The target is a DUF982 domain-containing protein from Hyphomicrobiales: MDFTPNVWIKDGDFSLREVVSVPDAAEFLEAWPHDRRSPFFYLAENAMQAAINGSIPVEEAREAFETFCTEAGILADEAPKD

The starting antibody Fv, numbered sequentially along each chain: VH: QVQLQESGPGLVKPSETLSLTCTVSGFSLTSFAVHWVRQAPGKGLEWLGVIYSKDYTDYNTPFTSRLTISVDTSKNQFSLKLSSVTAADTAVYYCARDLLGAFDHWGQGTLVTVSS VL: EIVLTQSPDFQSVTPKEKVTITCRASQSVSIYLHWYQQKPDQSPKLLIKHASTLQSGIPSRFSGSGSGTDFTLTINSLEAEDAATYYCQQGWDTPYTFGQGTKLEIK

Folding the sequences together gives this model.
């Protein structure tokens, strides 16, 4: 259930985190603060579960997760430079 | 397979509360949200609302004071209550499954007529 | 609230011709714009999700394009069974909203 490409995010403390798969994204969402859970959060959370049970392709789940990250202001534009 | 089915009384008197149930099968309410949408006769589609968790509901603005949406995951049931109804609330009421913002499955709809 | 405006409201068309319906959003909805077909006395049926993705079981003569604020539903080579009302819907921000509908009739 690997993402292609991976999603790079800001991990709140001036660090980057690479999110590489549906289970990885689900773990990140589970830890997301309850008072910041928007409709995009719930769409992304649902998309991870739907991909896990085979109801949607991984590519759609990745897109939902990336959209959540954009809305939350944590999406990093690119993989880290070498 | 994925199914949604609305049920409830077809006739409601003005000022009373409209109560509907949507029974779902073929998917988990932990993987998809279910929304209520209605359509007055000869008119377009109107989104009513959704419940994402007991702590997060989202209602269309005109309905925030009259609408309650609830879910019972153990019964695979999704419910709507609309209080203080008038003739303007006469419509076909649908429940619909949310797939990343799109409604990929709909119930058959149930007509509710508000009349004395 | 995000307002969706469809064009045209009504169109009478000849079978086998190409039909184009547009939907304009009052603000960006990214790709979260969806198209439905509704025949009389039936529930809406999802045709296109996420601007351009054809829903499983929908004929390939249906296609969608666009992002942001301007979206198009295209029916290549209209069939008689395509006589219906068509709606766009945004799923970007709540309240979710629908366009006013486009009714297609067959000449």
């Amino acid at each position: 259930m690997d993402f292609t490409p991976n999603v790079w995010i800001k991990d709140g403390d001036f660090s980057l985190r690479e999110v590489v798969s549906v289970p990885d994204a689900a773990e990140f969402l589970e830890a997301w603060p309850h008072d910041r859970r928007s409709p995009f959060f719930y769409l992304a959370e649902n998309a991870m579960q739907a991909a896990i049970n085979g109801s949607i392709p991984v590519e759609e789940a990745r897109e939902a997760f990336e959209t959540f990250c954009t809305e939350a202001g944590i999406l990093a534009d690119e993989a880290p430079k070498d | 397979q994925v199914q949604l089915q609305e049920s409830g009384p077809g006739l409601v008197k003005p000022s009373e509360t409209l109560s509907l149930t949507c029974t779902v099968s073929g998917f988990s309410l932990t993987s998809f949200a279910v929304h209520w949408v209605r359509q007055a006769p000869g008119k377009g589609l109107e989104w009513l609302g959704v419940i994402y968790s007991k702590d997060y509901t989202d209602y269309n603005t005109p309905f925030t004071s009259r609408l309650t949406i609830s879910v019972d995951t153990s019964k695979n049931q999704f419910s709507l209550k609309l209080s203080s109804v008038t003739a303007a609330d006469t419509a076909v009421y649908y429940c619909a499954r949310d797939l990343l913002g799109a409604f990929d499955h709909w119930g058959q709809g149930t007509l509710v007529t508000v009349s004395s | 609230e995000i307002v969706l405006t469809q064009s045209p409201d009504f169109q009478s068309v000849t079978p086998k011709e190409k039909v184009t319906i547009t939907c304009r959003a009052s603000q960006s909805v990214s790709i979260y714009l969806h198209w439905y077909q509704q025949k009389p006395d039936q529930s809406p049926k999802l045709l296109i999700k996420h601007a351009s993705t054809l829903q499983s079981g929908i004929p390939s003569r249906f296609s969608g394009s666009g992002s942001g604020t301007d979206f198009t539903l295209t029916i290549n080579s209209l069939e008689a069974e395509d006589a219906a009302t068509y709606y766009c819907q945004q799923g970007w921000d709540t309240p979710y909203t629908f366009g006013q509908g486009t009714k297609l009739e067959i000449k």

None of these binders has been made or tested, so every structure and binding effect is a prediction.

Is heavy A102Y with light Y32F deleterious to binding, when the alanine has no stable contact and the tyrosine packs against and hydrogen-bonds to target T67? No, it is predicted to be advantageous, and this candidate becomes the running best. Light F32 keeps the packing without the hydrogen bond, heavy Y102 grazes target E60, and light H50 gains a hydrogen bond to target E63. The ring at light 32 seems sufficient without its hydroxyl, though either mutation could supply the gain.

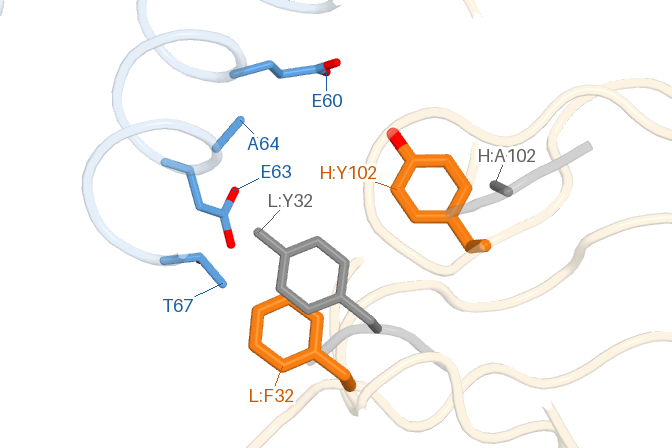
Light Y32F and heavy A102Y near target E60, E63, A64 and T67, with old side chains gray, new ones orange and target residues blue. These views use one predicted model apiece and draw its polar contacts as dashes; the text counts only contacts that most of the models share.

Heavy Y56F with light G91R replaces a tyrosine lying against target P39 and Y42 and a glycine grazing target F40. Is this candidate a stronger binder? No, it is predicted to be weaker. Heavy F56 keeps only target Y42, while light R91 brushes target F40 and L43. A bulky, charged arginine may suit those hydrophobic neighbors poorly.

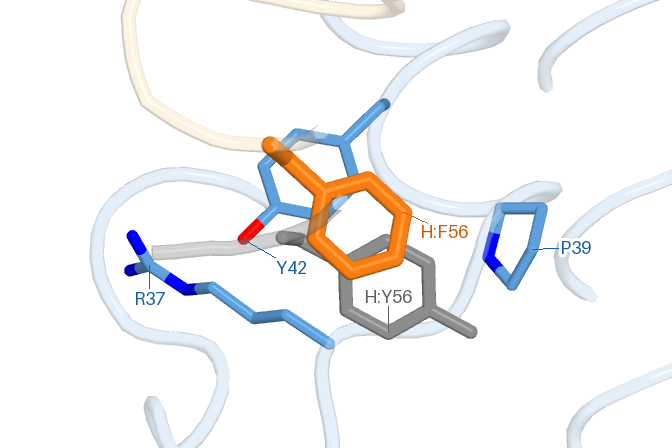
Heavy Y56F beside target R37, P39 and Y42.

Heavy Y52H/D98I/L100R with light W92H touches much of the interface. Heavy Y52 rests on target P39, Y42 and L43, heavy D98 skims target L43, heavy L100 meets target E63 and A64, and light W92 covers target F40. Do these mutations compromise recognition? Yes, predicted recognition is severely compromised. No reliable binding arrangement emerges, perhaps because so much hydrophobic packing is disturbed at once.

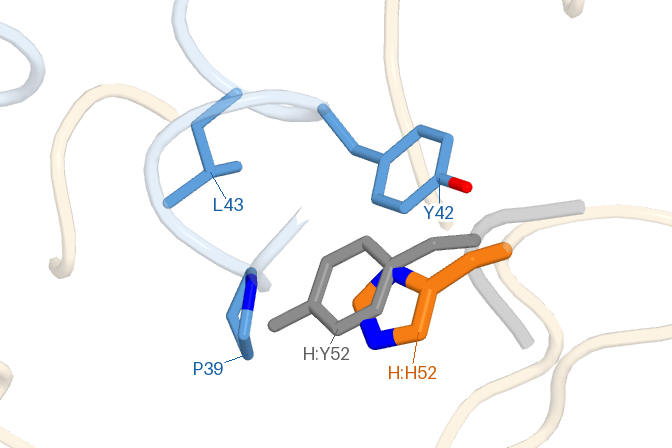
Heavy Y52H, overlaid on the earlier pose, with target P39, Y42 and L43.

Is heavy Y56A with light F32R deleterious, when the heavy ring contacts target P39 and Y42 and the light ring target T67? Yes, it is modelled as deleterious. Light R32 keeps the packing, hydrogen-bonds to target T67 and forms a salt bridge with target E63, and other packing appears elsewhere. However, heavy A56 loses target P39 and heavy F32 loses target A50. The new contacts apparently cannot make up for the missing rings.

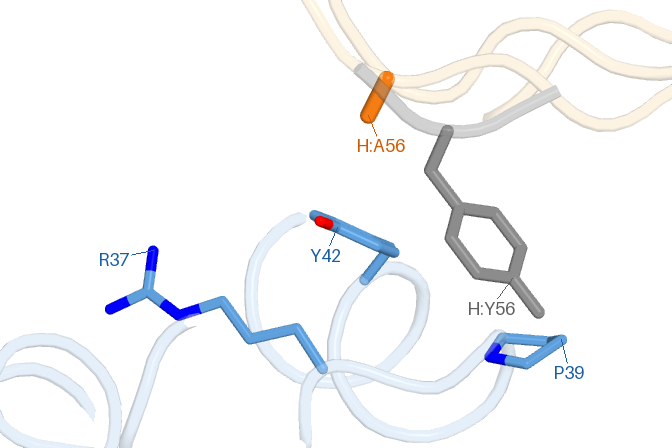
Heavy Y56A beside target R37, P39 and Y42.

Heavy S31N/D98A changes a serine that sits against target Q49 and A50 and hydrogen-bonds to target N53, plus the aspartate near target L43. Is this a stronger binder? No, it is predicted to be far weaker, and it cannot be placed with confidence. Asparagine may crowd the serine's site, or the aspartate may help shape its loop.

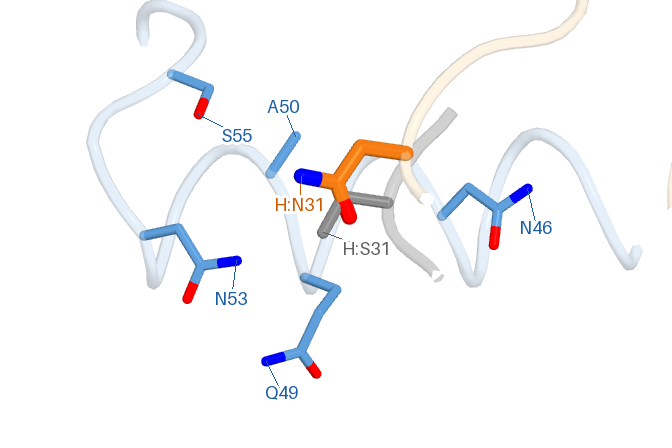
Heavy S31N among target N46, Q49, A50, N53 and S55.

Does heavy T30Q/L100W compromise recognition, when the threonine grazes target N46 and Q49 and the leucine lies against target E63 and A64? Yes, computed recognition suffers greatly. The binding mode is uncertain, but tryptophan may be too large to fit against this target helix.

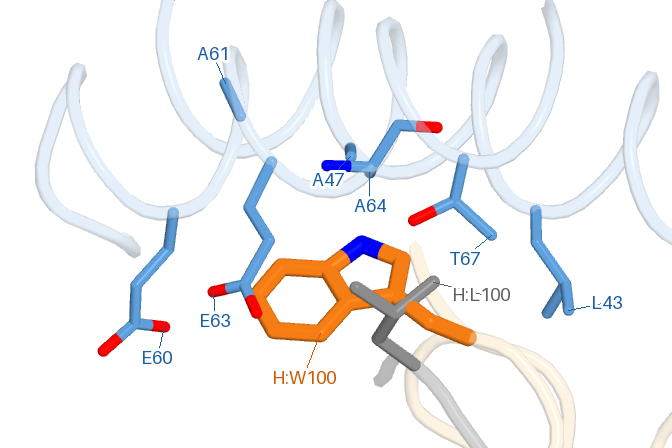
Heavy L100W with target L43, A47, E60, E63, A64 and T67.

Heavy Y52R with light F32H swaps the ring on target P39, Y42 and L43 and the ring on target T67. Is this deleterious? Yes, it is predicted to be highly deleterious. No dependable pose results, and a plausible reason is that both sites prefer less polar side chains.

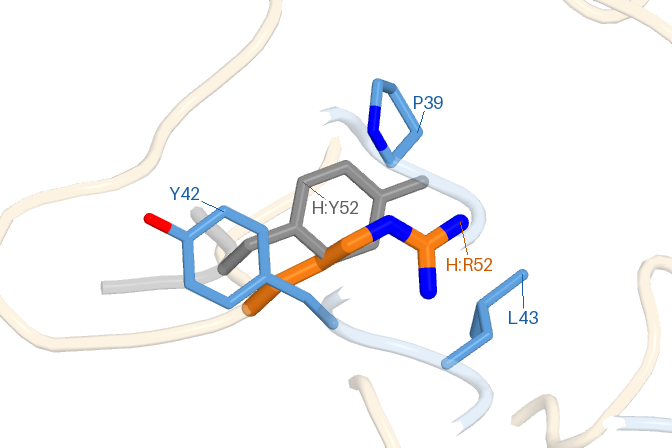
Heavy Y52R, overlaid on the earlier pose, with target P39, Y42 and L43.

Heavy T30H/F32Q with light I31Y/F32S alters the first binding loop of each chain. Heavy F32 contacts target A50, S55 and I56, and light F32 target T67. Heavy T30 only brushes target N46 and Q49, and light I31 target E63. Does this candidate bind more strongly? No, it is expected to bind far more weakly. Its position on the target is unresolved, possibly because both phenylalanines give way to polar residues.

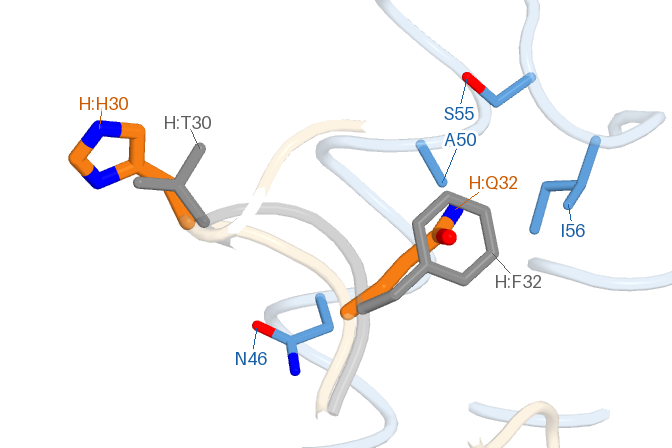
Heavy T30H/F32Q, overlaid on the earlier pose, with target N46, A50, S55 and I56.

Does heavy L99R with light G91S compromise recognition, when the leucine rests on target I56 and the glycine skims target F40? No, predicted recognition improves, and both mutations enter the running best. Heavy R99 forms a salt bridge with target E63 and a hydrogen bond to the backbone of target E60, while light S91 still skims target F40. The pose shifts, adding packing on target T67, T70 and E71 but giving up packing on target A50 and the bond to target N53. Arginine plausibly suits this acidic patch, though the serine may also contribute.

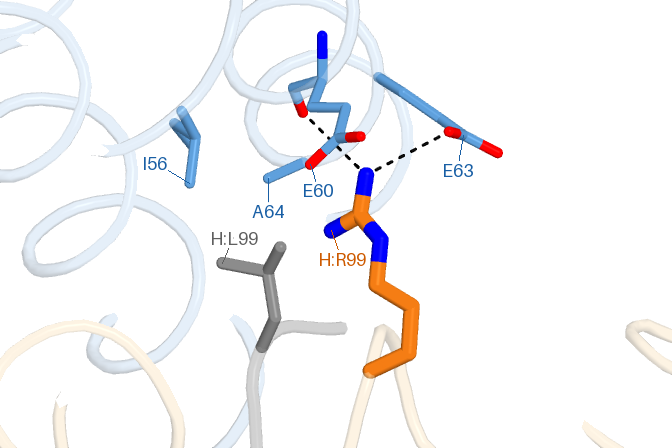
Heavy L99R with target I56, E60, E63 and A64.

In heavy S31G/A33S/Y52W/D98E, the original serine and alanine make only glancing contacts. The tyrosine covers target P39, Y42 and L43 and has a backbone hydrogen bond with target N46, and the aspartate now presses on target L43. Is this set deleterious? Yes, it is computed to be. Heavy W52 and E98 keep the packing, but the bond to target N46 goes. The pose moves, heavy R99 switches its salt bridge to target E60, and heavy L100 leaves target T67. No single mutation can be blamed.

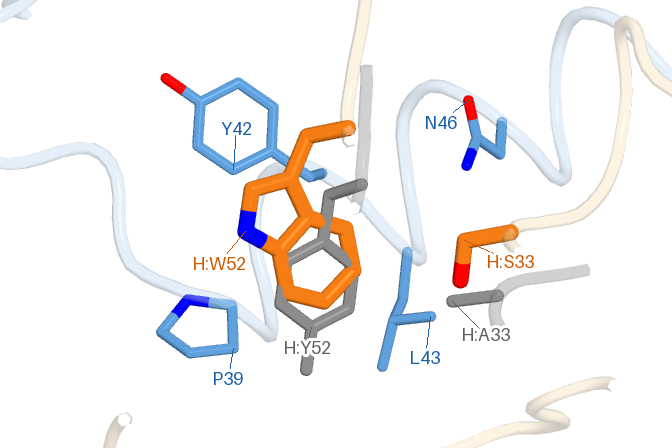
Heavy A33S/Y52W with target P39, Y42, L43 and N46.

Heavy L100I with light I31M replaces a leucine on target E63, A64 and T67 and an isoleucine grazing target T70. Is this a stronger binder? No, it is predicted to be far weaker. In a shifted pose, heavy I100 loses target T67, light M31 has no lasting contact, and light F32 leaves target T70 and E71. Isoleucine branches closer to the backbone than leucine, which may spoil a close fit.

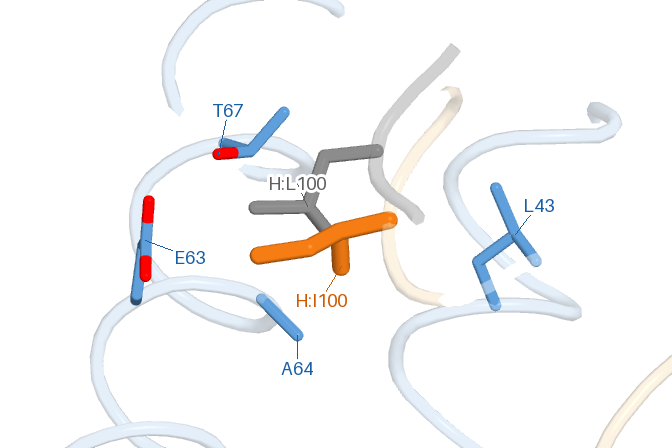
Heavy L100I with target L43, E63, A64 and T67.

Does heavy Y56F with light Y96F compromise recognition, when the heavy tyrosine leans on target Y42 and the light one just reaches target P39? No, modelled recognition is essentially unaffected, and the running best stays. Heavy F56 contacts target P39 and Y42, while light F96 has no stable partner. Neither hydroxyl seems important, which casts suspicion on light G91R in the earlier pairing with heavy Y56F.

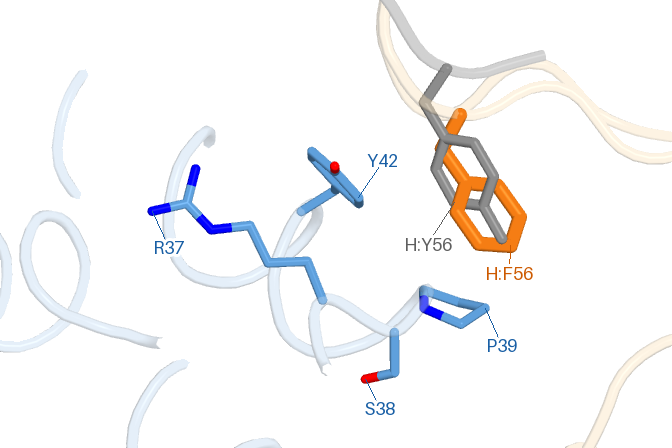
Heavy Y56F with target R37, S38, P39 and Y42.

Heavy S31G/Y102K with light S52A/S91R changes residues with little contact. Heavy S31 brushes target N46, A50 and S55, heavy Y102 target E63, and light S91 target F40, while light S52 has no steady partner. Is this deleterious? Yes, the predicted harm is large. The binder adopts a different pose, with heavy K102 out of steady contact and light R91 again beside target F40 and L43. That arginine may be a poor fit, though the contacts do not explain so large a loss.

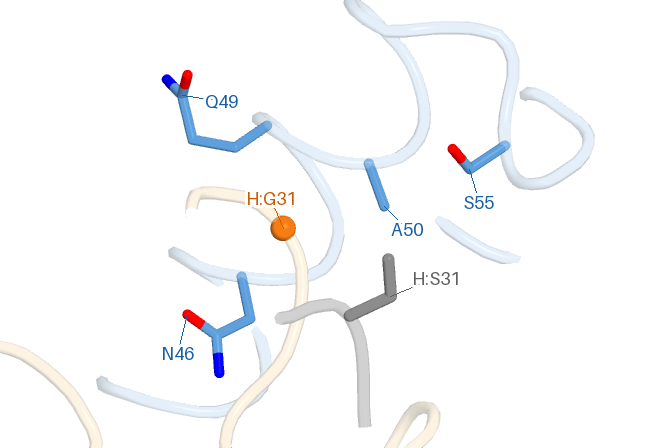
Heavy S31G with target N46, Q49, A50 and S55.

Heavy T30H/L100N with light F32T/S91W replaces the leucine on target E63, A64 and T67 and the phenylalanine on target F40, T67, T70 and E71. The old threonine and serine merely graze target N46 and F40, respectively. Is binding stronger? No, it is computed to be much weaker. No trustworthy complex emerges, probably because smaller polar residues cannot replace the hydrophobic packing.

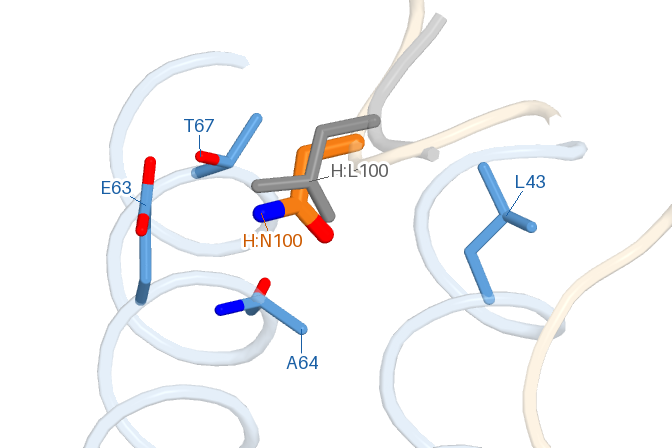
Heavy L100N with target L43, E63, A64 and T67.

Does heavy R99Y with light F32T compromise recognition, when the arginine bonds to target E60 and E63 and the phenylalanine spans target F40, T67, T70 and E71? Yes, predicted recognition is compromised. Heavy Y99 lies against target I56 and E60 and hydrogen-bonds to the latter, and a shift restores contacts with target A50 and N53. But light T32 has no stable contact and heavy L100 loses its packing, which likely outweighs those gains.

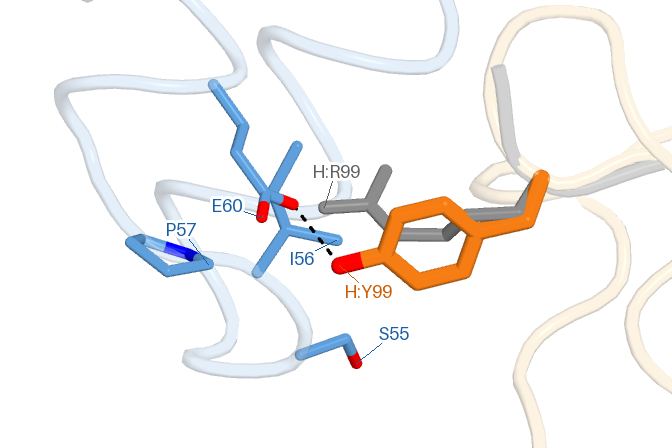
Heavy R99Y, with the old binder overlaid on the new pose, beside target S55, I56, P57 and E60.

Heavy Y52W/R99L with light S30K/Q55L changes the tyrosine at target P39, Y42, L43 and N46, the arginine bonded to target E60 and E63, and two light residues without steady contacts. Is this deleterious? No, it is predicted to be advantageous and becomes the running best. Heavy W52 covers target P39, Y42 and L43, and heavy L99 returns to target I56. As the pose shifts, heavy S31 regains target Q49, A50 and N53, while heavy L100 leaves target T67 and light F32 leaves target T70 and E71. The larger ring and restored contacts may help together, but no mutation is isolated, and heavy W52 also appears in a candidate predicted to be weaker.

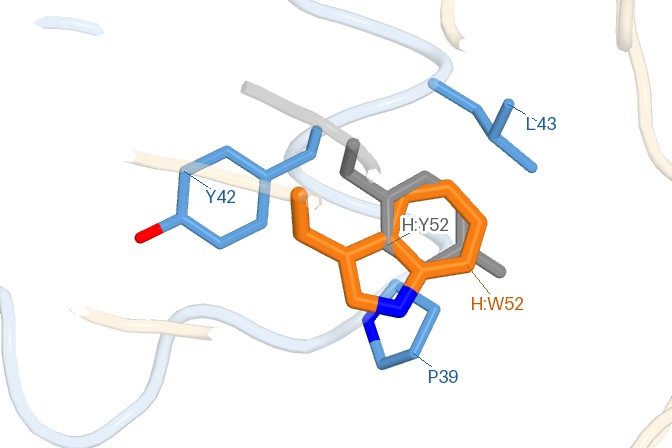
Heavy Y52W with target P39, Y42 and L43.

This last candidate is the best overall, with a confidently modelled interface and far better predicted binding than the start. It carries heavy Y52W/A102Y and light S30K/Y32F/Q55L/G91S: VH: QVQLQESGPGLVKPSETLSLTCTVSGFSLTSFAVHWVRQAPGKGLEWLGVIWSKDYTDYNTPFTSRLTISVDTSKNQFSLKLSSVTAADTAVYYCARDLLGYFDHWGQGTLVTVSS VL: EIVLTQSPDFQSVTPKEKVTITCRASQSVKIFLHWYQQKPDQSPKLLIKHASTLLSGIPSRFSGSGSGTDFTLTINSLEAEDAATYYCQQSWDTPYTFGQGTKLEIK

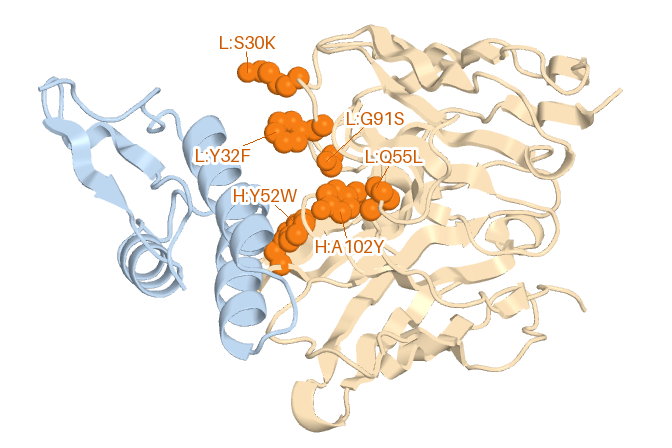
The final complex, with the target pale blue, the binder pale orange and side chains that differ from the start as orange spheres.

The predictions favor aromatic and hydrophobic packing against this target's helices. That means tryptophan or tyrosine at heavy 52 over target P39, Y42 and L43, with tyrosine or phenylalanine beside it at heavy 56. It also means heavy F32 on target A50, S55 and I56, light F32 on target F40 and T67, and light W92 on target F40. Leucine is favored at heavy 100, against target E63 and A64, whereas heavy 99 accepts leucine for target I56 or arginine for the nearby glutamates. Heavy S31 and light H50 add hydrogen bonds to target N53 and E63, respectively.

The predictions disfavor trading the interface rings for small or polar side chains, replacing heavy S31, D98 or L100, and putting a bulky residue at light 91. Because the mutations always come in groups, each of these preferences is an inference.